Fitting a nanobody to a flavodoxin-like protein

The target is a bacterial flavodoxin-like domain-containing protein: MSNQSIKIIYASTSGNVEVVCDTVAEFLKEKGIESELFRSEQTSIDLIRENSLFLFATSTWENGTLNPFYMKLYKEMNELDLTGKRAGFIGLGDIRYEPVLFCAGLDVLKKRFTEKGGEEIHVNLKLNGDPYEFLDTVVKIWVDNFIKVLNKENDSKK

The starting binder is a 120-residue nanobody: EVQLVESGGGLVQAGGSLRLSCAASGFTFENNVFTWYRQAPGKEREWVAAILDGDNITYADSVKGRFTISRDNSKNTVYLQMNSLKPEDTAVYYCNVAILYLFTVKSTYWGQGTQVTVSS

Predicted complex (target, then binder):
């Protein structure tokens, strides 16, 4: 139905977030859904302004903070009205810390997006540690559910 | 304490069938992803099939159409029905659970494994 592709914007320090996002894009393609990947630190805010469907992905930085690679976009979102924009959210963290801090950097980004009028369209995917054992299992199941939610919302808006 | 106990492995002729069971205890048997993995000697462990619920199942390409994963929440047990077995299926099979809260992976646990041997 929609002519728009999913814009996947990610911050990856060690490469783990990138691996997850590459895998998500591959699963989307298998289901006939177009997507395009962007590094957050190399992304113009115009990408967000001019598009309406996103996946935001990041690891959590020291002490539960937003990954610095997202800081530019995070600040620029404060100047936008994100009404009509929809997004899913993917976080990597380390549960050895308290659950409140687990993937807290993602929560910072999500809070800004929703406060500016954006819609969170699916439960977040939050992974602990090395993602490789989850790629074909938890991640694939999450993507399948994300697609189901997206299809239901698209149908209800017709 | 979380425990996973696999059973049902054994020796079988090529073309035969086995049903593996993974009995689980020590957690709420909902909102968790169970995965069967296998490891052949000298090879890396690989995923085989995963289940969240009856609508959310995925299989490795090498087993699609031959293996079926299922779960019975009343018995706290996950099954792997393995049909049309090949010598290449020979491995130790492990049950794994990823305990989730709203698709947040909180923790994972492994069973000790059960041997499956398929003779030619």
């Amino acid at each position: 139905m929609s002519n728009q592709s999913i814009k996947i914007i990610y911050a990856s320090t060690s490469g783990n977030v990138e691996v997850v996002c590459d895998t998500v894009a591959e699963f989307l393609k298998e289901k006939g859904i177009e997507s395009e990947l962007f590094r957050s630190e190399q992304t113009s805010i115009d990408l967000i302004r001019e598009n309406s469907l996103f996946l935001f992905a990041t690891s959590t930085w020291e002490n539960g903070t937003l990954n610095p690679f997202y800081m530019k976009l995070y600040k620029e979102m404060n100047e936008l009205d994100l009404t009509g924009k929809r997004a899913g959210f993917i976080g990597l963290g380390d549960i050895r810390y308290e659950p409140v801090l687990f993937c807290a950097g993602l929560d910072v980004l999500k809070k800004r997006f929703t406060e500016k009028g954006g819609e969170e369209i699916h439960v977040n995917l939050k992974l602990n540690g090395d993602p490789y054992e989850f790629l074909d299992t938890v991640v694939k199941i999450w993507v399948d559910n994300f697609i189901k939610v997206l299809n239901k919302e698209n149908d209800s808006k017709k | 304490e979380v425990q996973l106990v696999e059973s049902g492995g054994g020796l079988v002729q090529a073309g035969g069938s086995l049903r593996l069971s993974c009995a689980a205890s020590g957690f709420t048997f909902e909102n968790n992803v169970f995965t069967w993995y296998r490891q052949a000697p000298g090879k890396e462990r690989e995923w085989v099939a995963a289940i969240l619920d009856g609508d959310n199942i995925t299989y490795a390409d090498s087993v699609k159409g031959r293996f079926t994963i299922s779960r019975d929440n009343s018995k706290n047990t996950v099954y792997l029905q393995m049909n049309s077995l090949k010598p290449e299926d020979t491995a130790v099979y492990y049950c794994n659970v990823a305990i989730l809260y709203l698709f947040t992976v909180k923790s994972t646990y492994w069973g000790q494994g059960t041997q499956v041997t398929v003779s030619s």

Residues are numbered sequentially along each chain, not by an antibody scheme. The site on the target combines a strand, L125 to N128, with a largely helical stretch carrying the hydrophobic F134, V138, I141 and W142. The nanobody's CDR3 loop forms backbone hydrogen bonds with the strand, while CDR1, CDR2 and nearby framework residues meet the helical stretch.

All structures here are computed, and every verdict on binding is a prediction from a modelled interface, not a measurement. Each trial mutates the best design so far, called the template.

Is A98V, at a CDR3 alanine that only grazes target F134 and V138, beneficial, detrimental or neutral? It is predicted to be strongly beneficial, and the variant becomes the template. Valine packs against both residues, probably filling space that alanine leaves empty. Nearby, binder F103 gains target L125, binder V105 trades target V138 for L127, and binder T108 loses target F134.

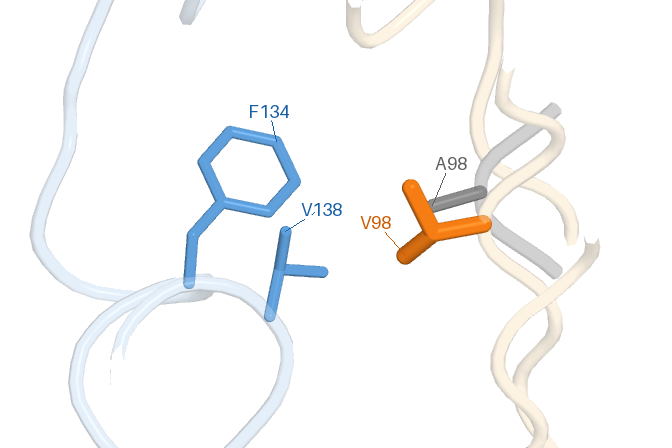
A98V beside target F134 and V138, with the old side chain in gray, the new one in orange and target residues in blue. These views use one predicted model apiece and draw its polar contacts as dashes; the discussion ignores those that don't recur across predictions.

Does G54A, at a CDR2 glycine with no lasting target contact, strengthen or weaken the complex? In the model it does neither, so the template stays. Alanine also makes no lasting contact, which may be why the added methyl group matters so little.

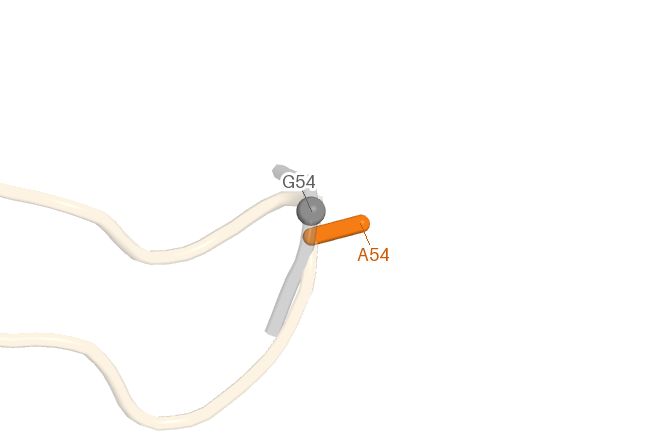
G54A, with no target residue near enough to draw.

In CDR2, N56 rests on target I141 and hydrogen-bonds to N145, while binder T58 lies against target K140. Does N56R/T58V outperform the template? No, it is predicted to underperform badly. The model cannot place this variant reliably, leaving no new contacts to interpret. Arginine may be too long for the asparagine's place, but neither mutation can be blamed alone.

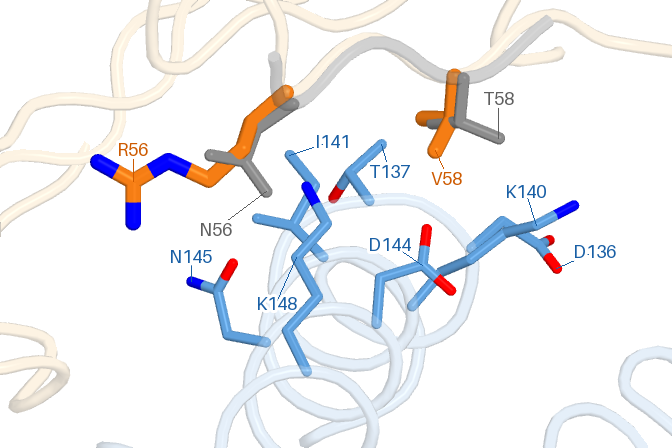
N56R/T58V, with target residues including K140, I141 and N145.

Is D55E a favourable change, given that this CDR2 aspartate hydrogen-bonds through its backbone to target K148? The prediction is neutral, and the template keeps D55. Glutamate retains both the bond and the negative charge, so its extra length seems to offer nothing new.

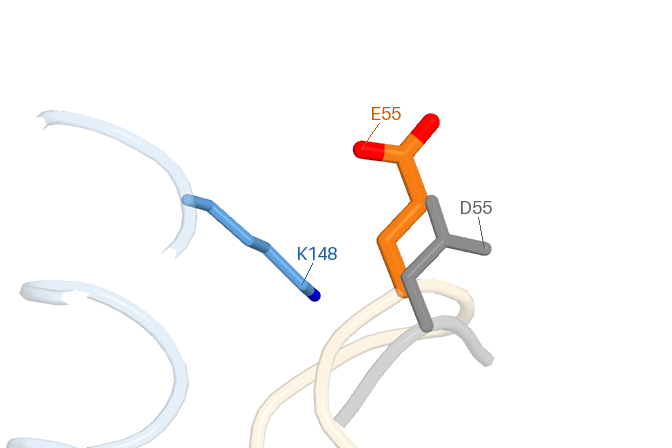
D55E beside target K148.

V33 in CDR1 sits against target V138 and I141. Is it true or false that V33I boosts affinity? False: predicted affinity stays about level, and the mutation is left out. Isoleucine touches the same residues, its extra carbon apparently finding no new partner.

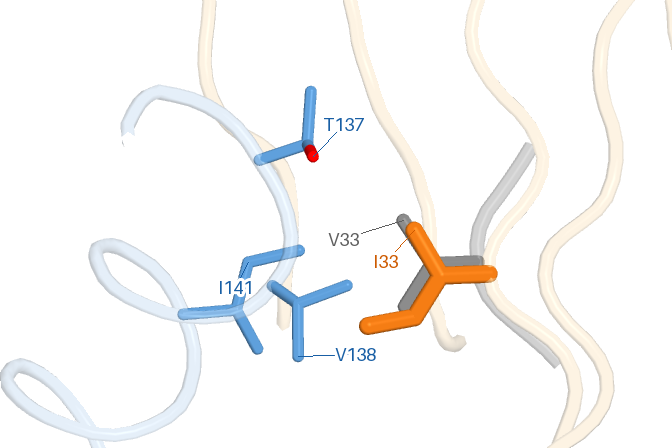
V33I with target T137, V138 and I141.

In CDR3, V98 packs against target F134 and V138, and binder L102 brushes target V123 and N124. Does the binder attach better after V98T/L102I? No, it is expected to attach much less well. T98 keeps the same neighbours, and I102 settles against target V123. Threonine resembles valine in shape but brings a hydroxyl to a hydrophobic surface, a plausible cost, although the mutation at 102 may also contribute.

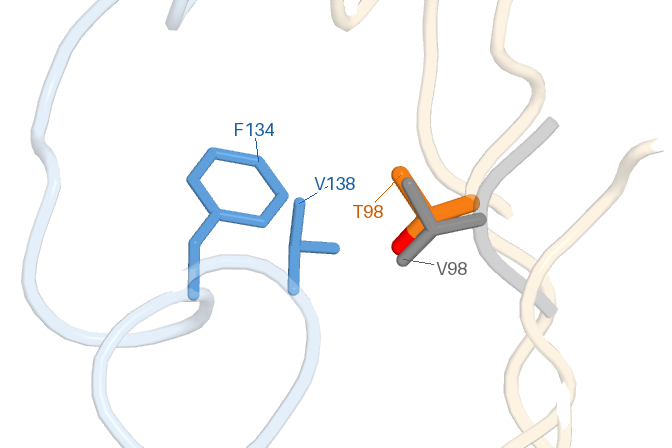
V98T beside target F134 and V138.

Which word suits L100M, at a CDR3 leucine in light contact with target V138: beneficial, detrimental or neutral? Beneficial, by the model's reckoning, and M100 joins the template. Methionine still only skims V138, so the contacts do not explain the gain.

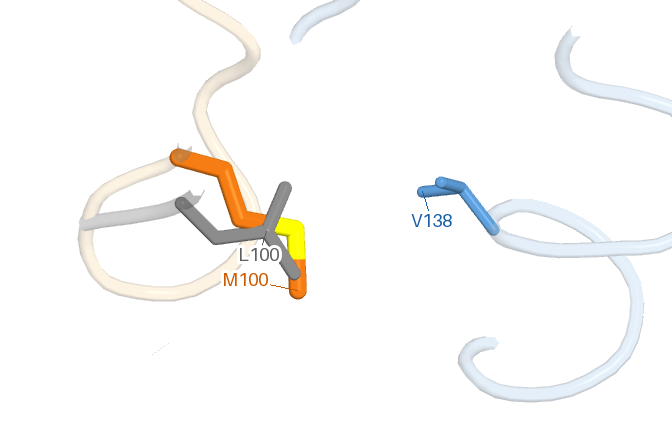
L100M near target V138.

Binder V33 touches target V138 and I141, and binder T58 touches target K140 and I141. Does V33L/T58I strengthen or weaken the complex? It strengthens the modelled complex, and both mutations are carried forward. Each new side chain keeps those partners and adds target T137. Broader nonpolar packing may be the reason, though the credit cannot be divided.

The surroundings shift too. Binder V105 and T108 regain target V138 and F134, respectively. Meanwhile binder T35 loses target T137, binder L52 loses target I141, and binder Y37 gives up its hydrogen bond to the backbone of target E133.

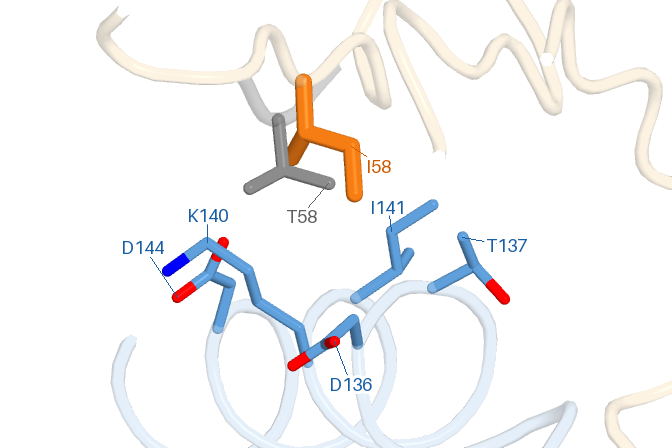
T58I among target D136, T137, K140, I141 and D144.

F103 in CDR3 nestles among target V123, L125, I141 and W142, and its backbone pairs with that of K126. Does F103H bind better than the template? No, it is predicted to do far worse. No dependable binding arrangement emerges. Histidine is smaller and more polar than phenylalanine, and probably a poor match for this hydrophobic cluster between strand and helix.

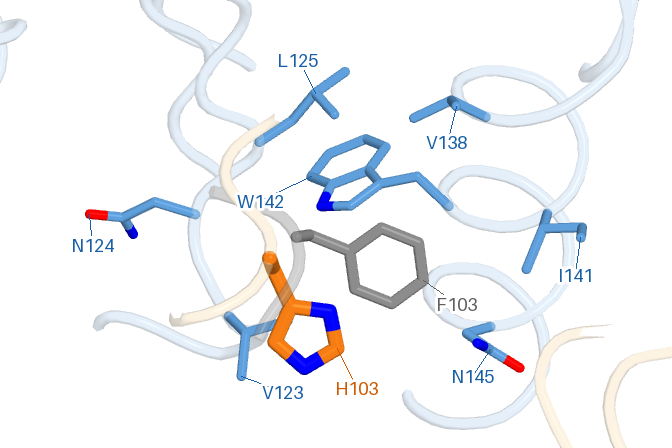
F103H, with target residues including V123, L125, I141 and W142.

Is I58M favourable, where the binder's isoleucine lies across target T137, K140 and I141? No, the prediction is unfavourable, and I58 stays. Methionine reaches the same residues, so the contacts alone give no explanation. Its flexible, unbranched chain may fit less snugly or cost more to hold still.

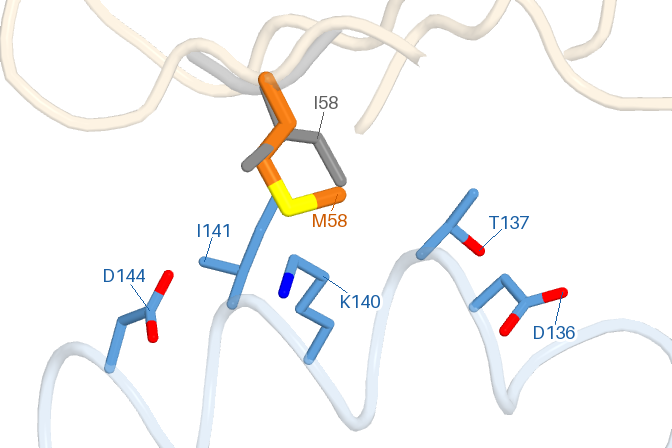
I58M among target D136, T137, K140, I141 and D144.

Binder N56 contacts target I141 and hydrogen-bonds to N145, while T104 in CDR3 leans on target F102 and K126. Is it true that N56M/T104D raises affinity? No, computed affinity falls sharply. M56 touches N145 but loses the hydrogen bond and the I141 contact, while D104 keeps the threonine's partners. Binder V105 gains a backbone hydrogen bond with target N128, and binder T108 leaves target F134. The lost interactions at 56 or a partly buried charge at 104 could each be responsible.

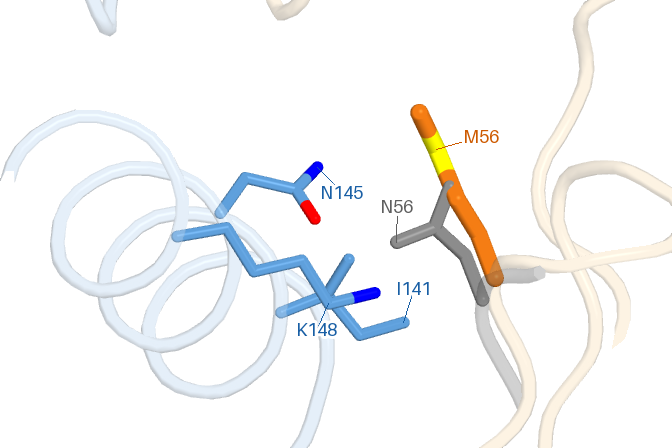
N56M with target I141, N145 and K148.

Does the binder attach better after I58Q, which again replaces the isoleucine on target T137, K140 and I141? No, its predicted attachment is much weaker. Glutamine keeps K140 and I141 but loses T137. Together with the methionine result, this suggests that the position suits a branched, nonpolar side chain.

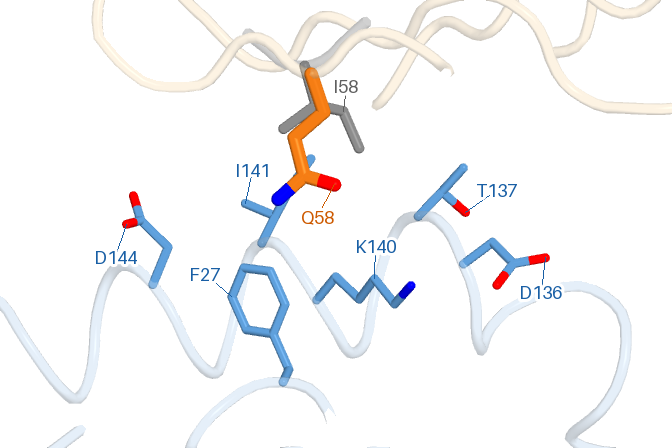
I58Q, with target residues including T137, K140 and I141.

V105 in CDR3 pairs its backbone with target K126 and packs against L127, F134 and V138. Is V105T beneficial, detrimental or neutral? It is predicted to be severely detrimental. Threonine adds a hydrogen bond to the backbone of target N128 and keeps the other contacts except L127. The new bond apparently cannot repay the lost packing and the cost of moving a hydroxyl from water into oily surroundings.

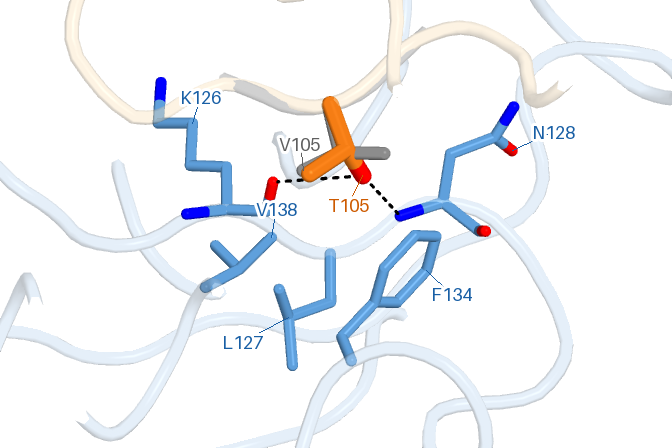
V105T with target K126, L127, N128, F134 and V138.

Does A50Y, at a CDR2 alanine that just reaches target T137, strengthen or weaken the complex? It greatly weakens the predicted complex. Tyrosine hydrogen-bonds to the backbone of target D136 and packs against T137 and I141, and binder L52 regains target I141. However, binder W47 loses target T137, and binder D55 and N56 lose their hydrogen bonds to target K148 and N145. The large ring probably pushes its neighbours out of position.

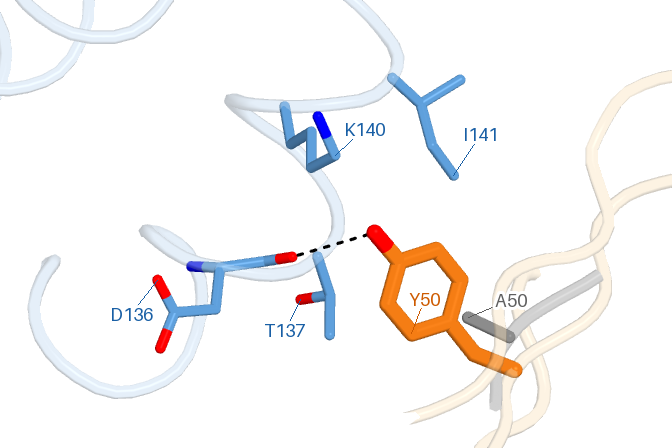
A50Y beside target D136, T137, K140 and I141.

Neither N31 in CDR1 nor Y101 in CDR3 touches the target consistently. Does N31G/Y101R outperform the template? Yes, it is predicted to bind better and becomes the new template. Neither new residue makes a lasting contact, although binder T35 returns to target T137. The effect may be indirect, through loop shape or overall charge, but the contacts do not establish the cause or which mutation matters.

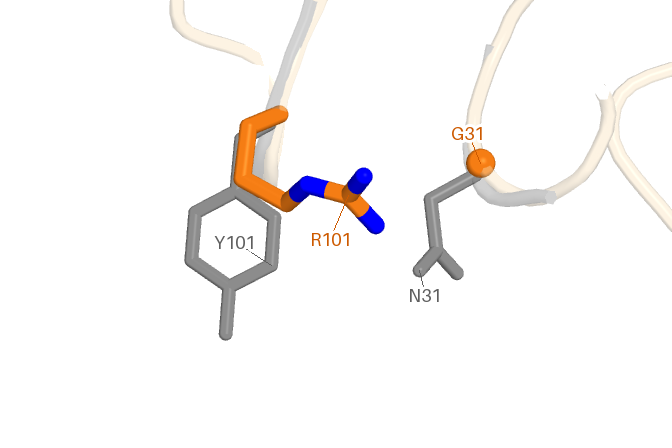
N31G/Y101R, with no target residue near enough to draw.

The best design overall carries N31G/V33L/T58I/A98V/L100M/Y101R. Its interface is modelled with confidence, and it is predicted to bind far better than the starting nanobody.

Its sequence is: EVQLVESGGGLVQAGGSLRLSCAASGFTFEGNLFTWYRQAPGKEREWVAAILDGDNIIYADSVKGRFTISRDNSKNTVYLQMNSLKPEDTAVYYCNVVIMRLFTVKSTYWGQGTQVTVSS

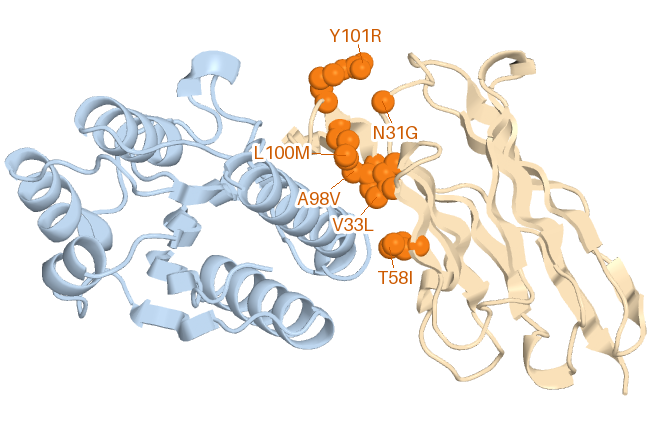
The final complex, with the target in pale blue, the binder in pale orange and side chains that differ from the start as orange spheres.

Against this target, the predictions favour a CDR3 that pairs its backbone with the strand at target K126 and N128 while covering the adjoining hydrophobic surface. On the binder, that means phenylalanine at 103 for the cluster around target W142, and valines at 98 and 105 for target F134 and V138. Methionine is preferred to leucine at binder position 100, and in the final model it packs against target V138.

Around target T137 and I141, the predictions favour the branched, nonpolar pair of binder L33 and I58. The best design also keeps a small residue at 50 and the hydrogen bond from binder N56 to target N145, although N56 is never mutated alone. The changes to avoid are polar side chains at binder positions 103, 105 and probably 98, long flexible ones at 58, and a bulky ring at 50. In these models, an extra hydrogen bond does not make up for disturbing a good fit.